Engineer: An arginine sits on one of the helices at this site on our target, a bacterial RidA family protein. The target sequence is: MTIQRGNPPELFNSVQYGFSQAVAASGTRVVSVSGQVAWNADQALIGEGDLHAETTKALENLGVALRSVRAKLDDVISLRIYIVDYKVEESESISRALKAFFPEGKEPTATWVGVSCLANPDFRIEIEAMAVVEDLITQS

The starting design is a 71-residue minibinder: DARRRAFEENMREYRELREAGGTDPDLIALVLGVAALAIDDWDAYDEAHRLVHRGEFDRAGRYVRRAFDRQ

Structure prediction before any mutation:
């Protein structure tokens, strides 16, 4: 598997917020992951009222979803992040969580957008992802 | 390196939660699970969740720390 991350100096430093300007990958499988929210398996909110904790839980759920299809966080190439009533003062809560899951040199691309609501009004954040995987053992 | 920094940051958040008197198993499992994911160690992830939900919070933290140390 080949992953290339582009963070040219002509663009703002997005890595400080936990994401790359561009990611190119080649592999044998494309993985699409549904938007993850801060629910546990029993549909109880984890970290309610704390955007950082809710973001962290959504990203943990992303890891679990990836595991189910034999993919890893390192395979993630892009994220879309939807935040209800997003305020710029809250960016650190999201960036800190992203850096915890995608450390330096492993940042996916990201789009952050504020929305008026998500499918359930209890959700504050939803994160969807795309990944690319190289299945070395299954190449025949 | 970046992997060590990410792991240590997550373990710092775990320690802060515990020092503040945190006993919510879901939150403790969350911060320890994230630390395990930073090093891509699903055995540590699963065991941390198991121990935390049994109330063995300090043991879960030690298990995750030891998993990193054997990297």
């Amino acid at each position: 598997m080949t992953i290339q991350r582009g963070n040219p100096p002509e663009l703002f430093n997005s890595v400080q917020y936990g994401f790359s300007q561009a990611v190119a990958a080649s592999g044998t499988r494309v993985v699409s992951v549904s938007g993850q929210v801060a629910w546990n398996a029993d549909q109880a909110l984890i970290g309610e009222g704390d955007l950082h904790a809710e973001t962290t839980k959504a990203l943990e759920n992303l890891g679990v979803a990836l595991r189910s299809v034999r993919a890893k966080l390192d395979d993630v190439i892009s994220l879309r992040i939807y935040i209800v009533d997003y305020k710029v003062e809250e960016s650190e809560s999201i960036s800190r969580a992203l850096k915890a899951f995608f450390p330096e040199g492993k940042e996916p691309t990201a789009t952050w957008v504020g929305v008026s609501c998500l499918a359930n009004p209890d959700f504050r954040i939803e994160i969807e992802a795309m990944a690319v995987v190289e299945d070395l053992i299954t190449q025949s | 390196d970046a992997r060590r920094r990410a792991f240590e940051e997550n373990m710092r958040e775990y320690r802060e939660l515990r020092e503040a008197g945190g006993t919510d198993p879901d939150l403790i499992a969350l911060v320890l699970g994230v630390a395990a994911l930073a090093i891509d160690d699903w055995d540590a992830y699963d065991e941390a969740h198991r121990l935390v939900h049994r109330g063995e919070f300090d043991r879960a933290g030690r298990y995750v720390r030891r998993a990193f140390d054997r990297q």

Analyst: That is the target's R67. The structures here are computed, and every effect on binding is a prediction drawn from them rather than a measurement. Each step mutates the best design so far, which we call the template.

Engineer: What happens with D26L+H49K?

Analyst: The binder's D26, in helix 2, rests against target I46, and its H49, in helix 3, hydrogen bonds to target E60. The pair gives a predicted loss. The variant has no reliable placement on the target. Lysine may fail to reproduce the histidine's bond despite its favorable charge, but either mutation could be responsible.

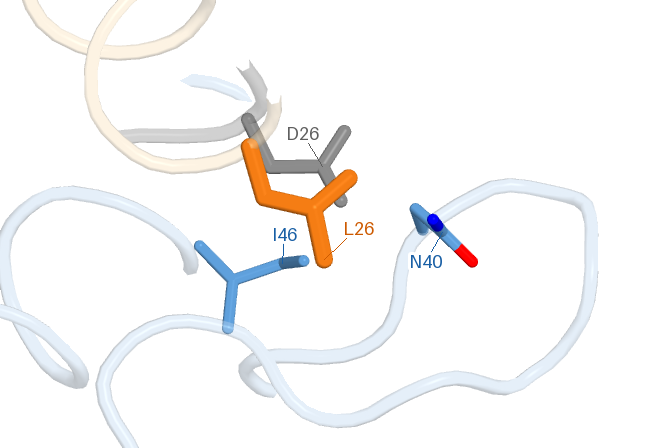
D26L is shown near target N40 and I46, with the old side chain gray, the new one orange and target residues blue. In every panel, a dashed line is a polar contact in that particular model; the description keeps to bonds found in a majority of the models.

Engineer: And W42D?

Analyst: W42, in the binder's helix 3, lies across target G63, V64 and R67. The modelled interface deteriorates sharply, leaving no dependable pose. Aspartate might seem a partner for arginine, but it probably cannot replace a broad ring covering the helix surface.

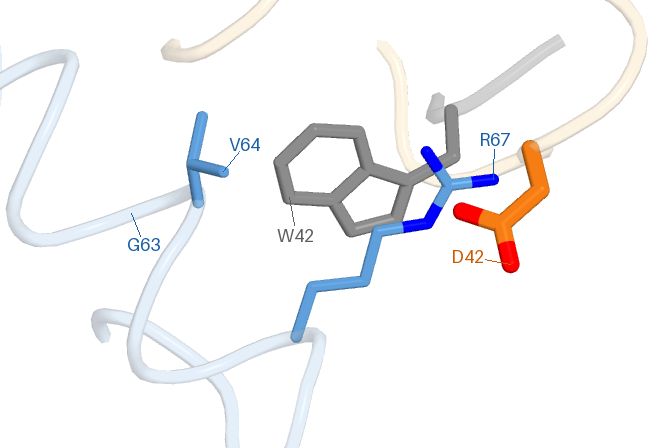
W42D is laid onto the earlier design's pose beside target G63, V64 and R67.

Engineer: How does E13A+L51I fare?

Analyst: E13, in the binder's helix 1, hydrogen bonds to target H52 and forms a salt bridge with target R96. L51, in its helix 3, has no consistent target contact. This is a large predicted loss, with no clear docking arrangement. Alanine cannot make those polar contacts, and isoleucine could disturb the binder's own packing, so the cause stays open.

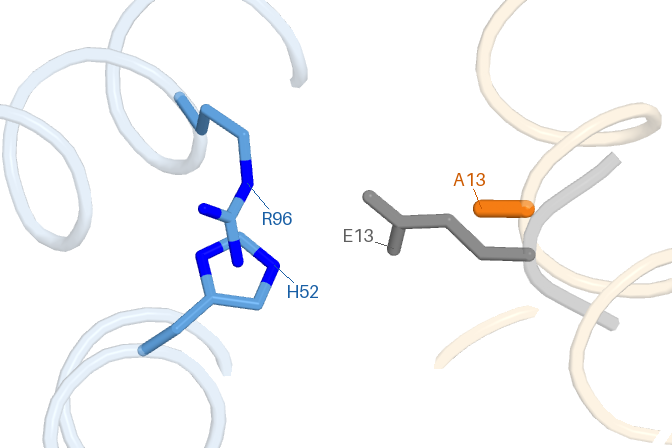
E13A is shown with target H52 and R96.

Engineer: What about E13F+W42Y?

Analyst: These replace the binder glutamate that meets target H52 and R96 and the tryptophan covering target G63, V64 and R67. The modelled interface deteriorates greatly. No trustworthy pose emerges, and the step cannot separate the two mutations. The starting design remains the template.

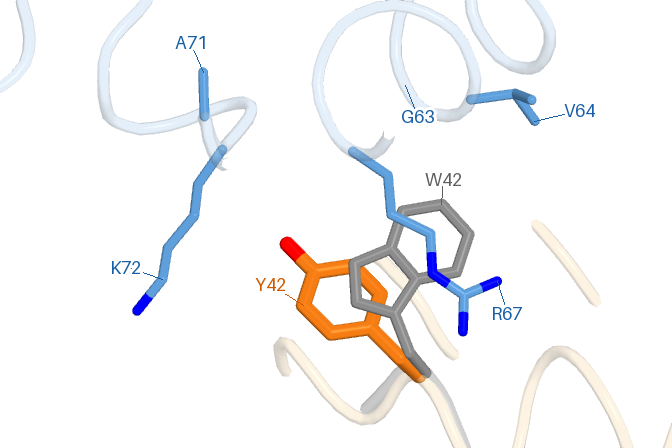
W42Y is laid onto the earlier design's pose near target G63, V64, R67, A71 and K72.

Engineer: What does A38N do?

Analyst: A38, in the binder's helix 2, only grazes target A100. The result is a large predicted gain, and this variant becomes the template. N38 hydrogen bonds to the backbone of A100, which alanine's methyl group cannot do. Binder R3 also gains a hydrogen bond to the target's F101 backbone and contact with P103. Binder L30 trades target E60 for I46, and binder E13 loses its salt bridge. The new amide plausibly helps seat the binder at the end of the target helix.

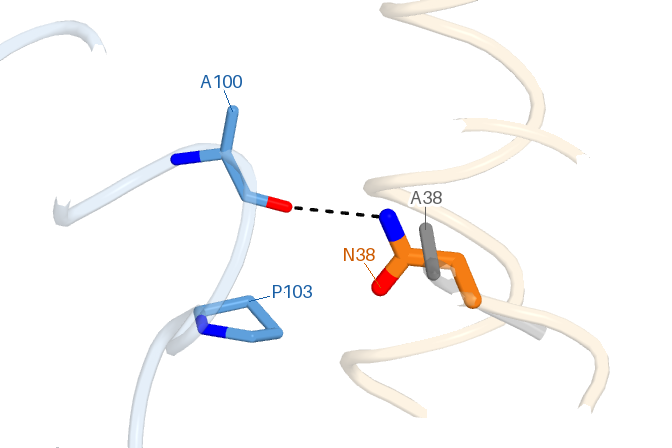
A38N is shown beside target A100 and P103.

Engineer: With N38 in place, what comes of R3Q+L37K?

Analyst: Besides those contacts, R3 in the binder's helix 1 forms a salt bridge with target D74, though it sits near the similarly charged K106. L37, in binder helix 2, leans on target E60. A large predicted loss follows, and the binder's position becomes uncertain. Removing the salt bridge could hurt, as could putting a charge where leucine was packed.

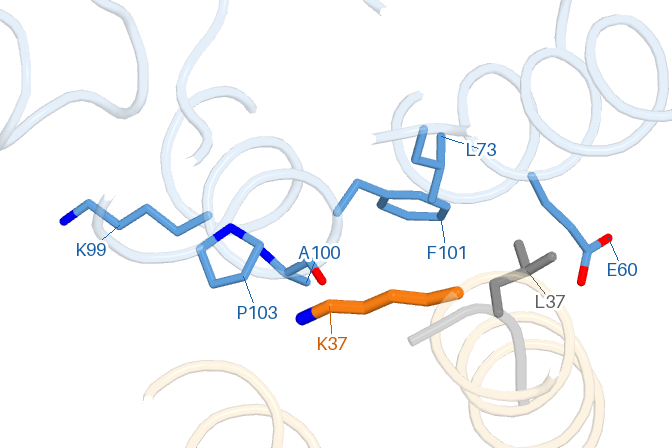
L37K is laid onto the earlier design's pose among target residues including E60, L73 and F101.

Engineer: How does W42D behave on this template?

Analyst: Binder W42 still covers target G63, V64 and R67. Once more the modelled interface deteriorates severely, with no reliable pose. N38 evidently cannot make up for the missing ring.

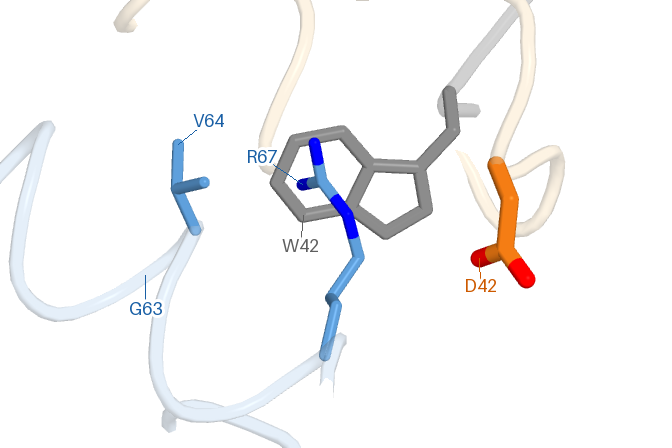
W42D is shown with target G63, V64 and R67.

Engineer: And W42D+H53D?

Analyst: Alongside the same tryptophan, this changes H53 in the binder's helix 3, which has no persistent target contact in the template. The predicted loss is large. There is no credible pose to inspect, and since W42D alone also gives a large loss, we learn little about H53D.

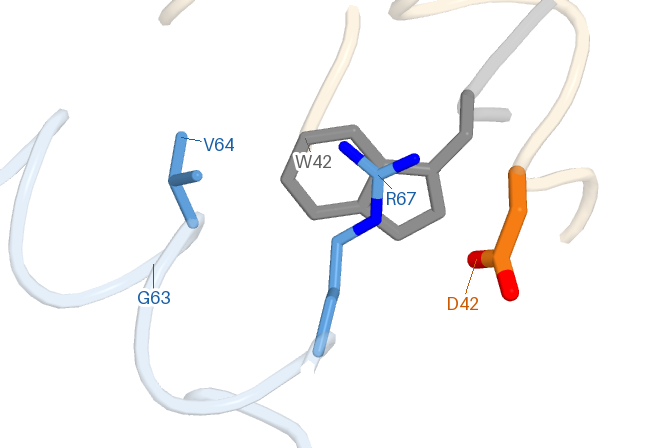
W42D, from the pair with H53D, is shown against target G63, V64 and R67.

Engineer: What about V34F+W42D?

Analyst: V34, in the binder's helix 2, nestles against target A100 and F101, while W42 has its usual contacts around target R67. Here too the modelled interface deteriorates heavily, and the binder cannot be placed with confidence. Phenylalanine might crowd the valine's space, but W42D is enough to account for the result.

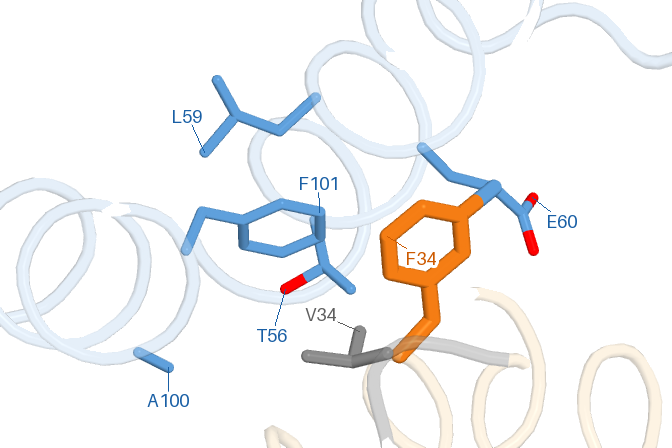
V34F is shown among target T56, L59, E60, A100 and F101.

Engineer: What does D26T do by itself?

Analyst: Binder D26 touches target I46. Replacing it brings a large predicted loss. Threonine still touches I46, but binder Y45 loses contact with target V64, and binder D46 loses its salt bridge to target R67. The local contacts do not explain this. Aspartate often stabilizes the start of a helix, so it may help hold the binder's shape, which would also fit the step containing D26L.

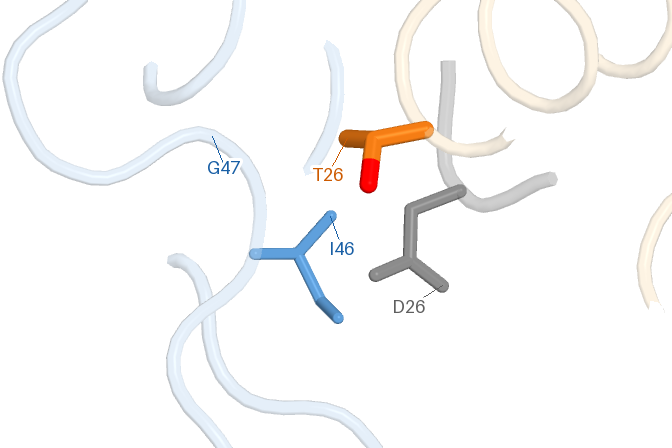
D26T is shown beside target I46 and G47.

Engineer: How about R3F+N38Y?

Analyst: Binder R3 engages target D74, F101 and P103, and binder N38 bonds to the target's A100 backbone. The modelled interface deteriorates markedly. F3 finds no stable contact, Y38 lies against A100 and F101, and the binder shifts, losing the salt bridge from its R5 to target E104. Aromatic packing seems a poor substitute for these directed polar contacts, though neither mutation is tested alone.

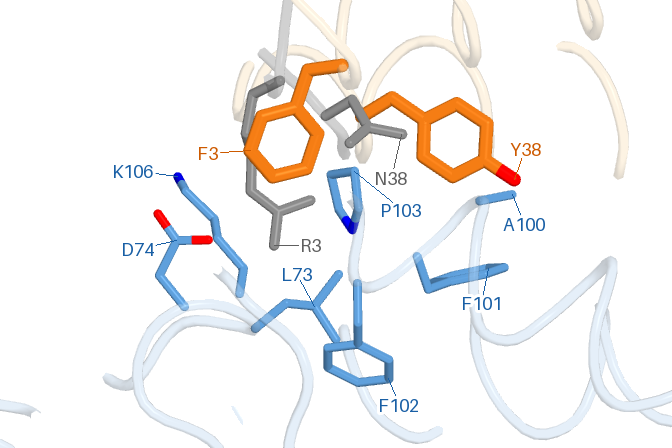
R3F+N38Y is shown with target residues including D74, A100, F101 and P103.

Engineer: And L37W?

Analyst: Binder L37 rests on target E60. This step produces a large predicted loss, without a well-defined pose. Tryptophan keeps the position hydrophobic, so the likely difficulty is its size or shape.

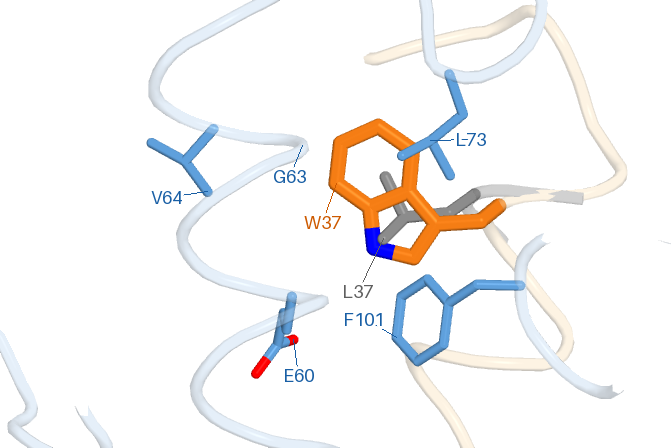
L37W is shown among target E60, G63, V64, L73 and F101.

Engineer: What follows from A2K+W42T?

Analyst: A2, in the binder's helix 1, touches target P103, and binder W42 spans target G63, V64 and R67. The modelled interface deteriorates steeply, so the template still carries only A38N. No convincing pose remains. Threonine, like aspartate, probably covers too little surface at position 42, although A2K may contribute.

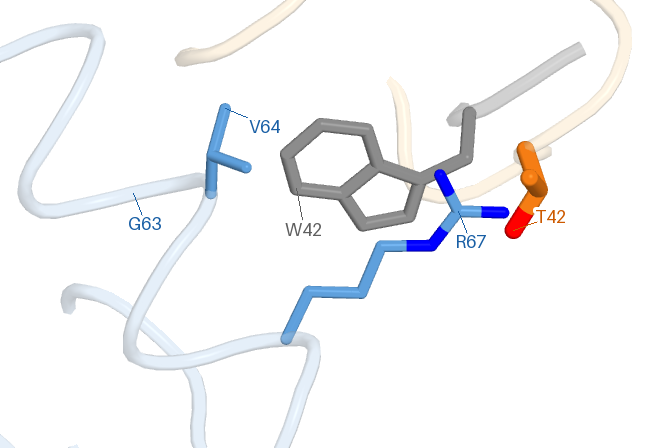
W42T is laid onto the earlier design's pose next to target G63, V64 and R67.

Engineer: What happens with A2S+N10R?

Analyst: Both lie in the binder's helix 1, where A2 contacts target P103 and N10 just brushes target A100. Together they give a predicted gain and enter the template. S2 keeps P103, adds contact with target E104 and hydrogen bonds to its backbone, while R10 rests against A100. A small hydroxyl suits an exposed loop backbone, and arginine has a longer reach, so either could be helping.

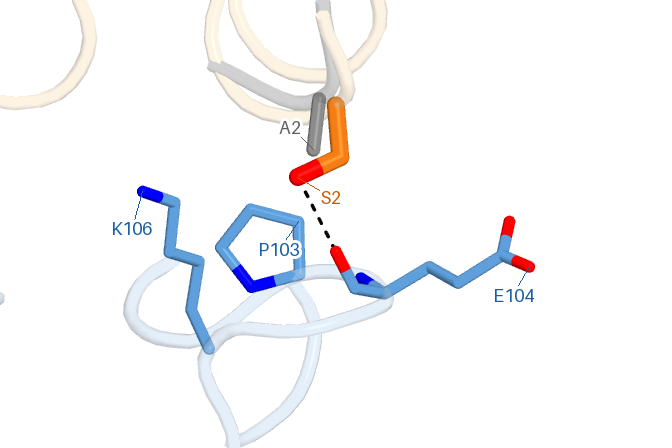
A2S is shown near target P103, E104 and K106.

Engineer: And R12Q+W42Y?

Analyst: R12, in the binder's helix 1, makes no lasting target contact, and binder W42 lies over target G63, V64 and R67. The modelled interface improves, and both mutations are carried forward. Q12 has no regular contact either. Y42 lies along target R67, R70, A71 and K72, hydrogen bonding to the backbones of R70 and A71. Binder L37 now reaches target G63 and L73, and its backbone bonds to R67. Meanwhile, binder R10, V34 and N38 lose their interactions with target A100.

Tyrosine plausibly keeps a ring against the arginine while offering a hydroxyl to the loop. Still, R12Q may contribute, and W42Y was part of a large predicted loss alongside E13F, so context matters.

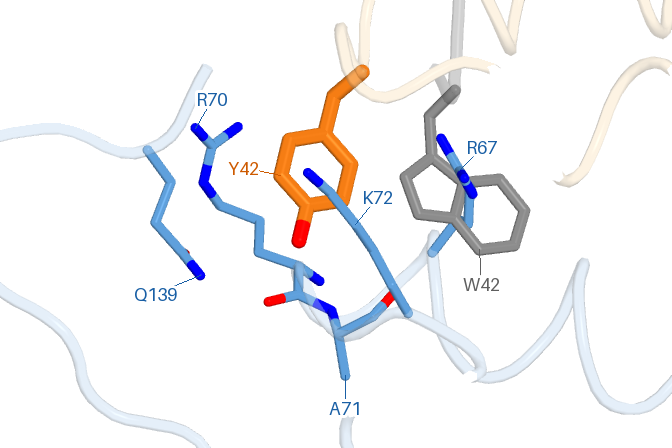
W42Y is shown near target R67, R70, A71 and K72, with the old binder laid onto the new pose.

Engineer: How does L37Y+Y42N fare?

Analyst: Binder L37 now sits among target E60, G63, L73 and F101, and binder Y42 holds target R67 and the loop from R70 to K72. The outcome is a large predicted loss. Y37 bonds to the target's L73 backbone and lies toward D74, F102, P103 and K106, while N42 only skims R67 and K72. The binder shifts, gaining some polar contacts from helix 3, but its S2 and A6 leave target P103 and its R3 loses the bond to target F101. Extra bulk at 37 and a missing ring at 42 are both plausible causes.

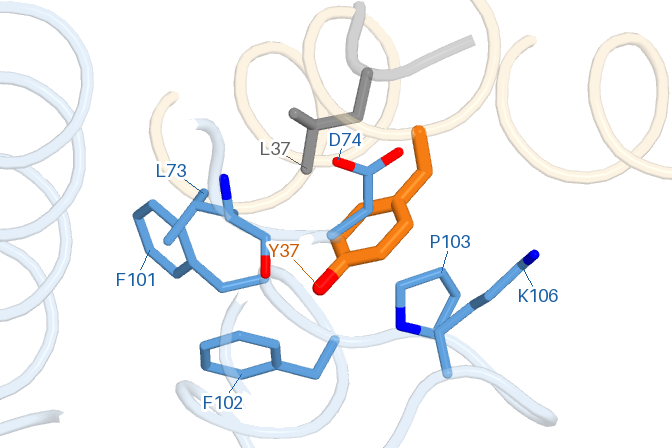
L37Y is shown near target L73, D74, F101, F102, P103 and K106, with the old binder laid onto the new pose.

Engineer: Which design comes out best overall?

Analyst: It carries A2S+N10R+R12Q+A38N+W42Y, a large predicted gain over the start, with a confidently modelled interface. Its sequence is: DSRRRAFEERMQEYRELREAGGTDPDLIALVLGVAALNIDDYDAYDEAHRLVHRGEFDRAGRYVRRAFDRQ

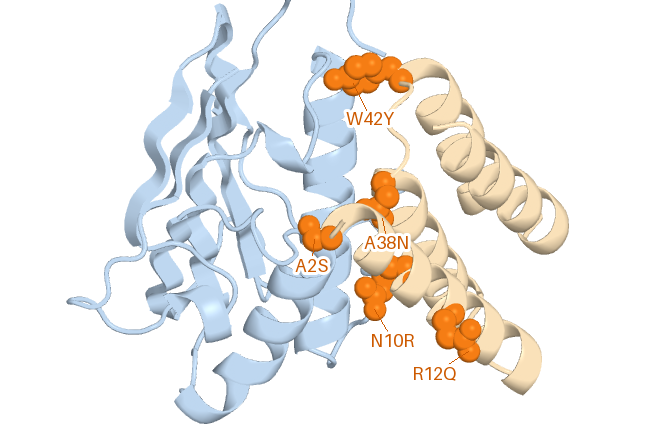
The whole final complex is shown with the target pale blue, the binder pale orange and side chains that differ from the start as orange spheres.

Engineer: So what does this target want from a binder?

Analyst: The predictions favor a center of moderately sized hydrophobic side chains. Binder L30 meets target T56, K57 and E60, binder V34 meets target F101, and binder L37 fits among target E60, G63, L73 and F101.

Around that center, they favor hydrogen bonds to the target's backbone. Binder position 42 suits an aromatic ring against target R67, with tyrosine also reaching the R70 and A71 backbones. Serine at 2 bonds to the target's E104 backbone, and arginine at 3 bonds to the F101 backbone while pairing with D74. Binder D40 pairs with target K72, though no step tests it. Asparagine at 38 gives the only gain isolated to one mutation, even though its bond to target A100 does not persist.

The predictions argue against aspartate at binder position 42, tryptophan at 37 and threonine in place of D26. With less certainty, because the mutations come in pairs, they also discourage other small polar residues at 42, lysine or tyrosine at 37, and replacing the binder's R3 or E13.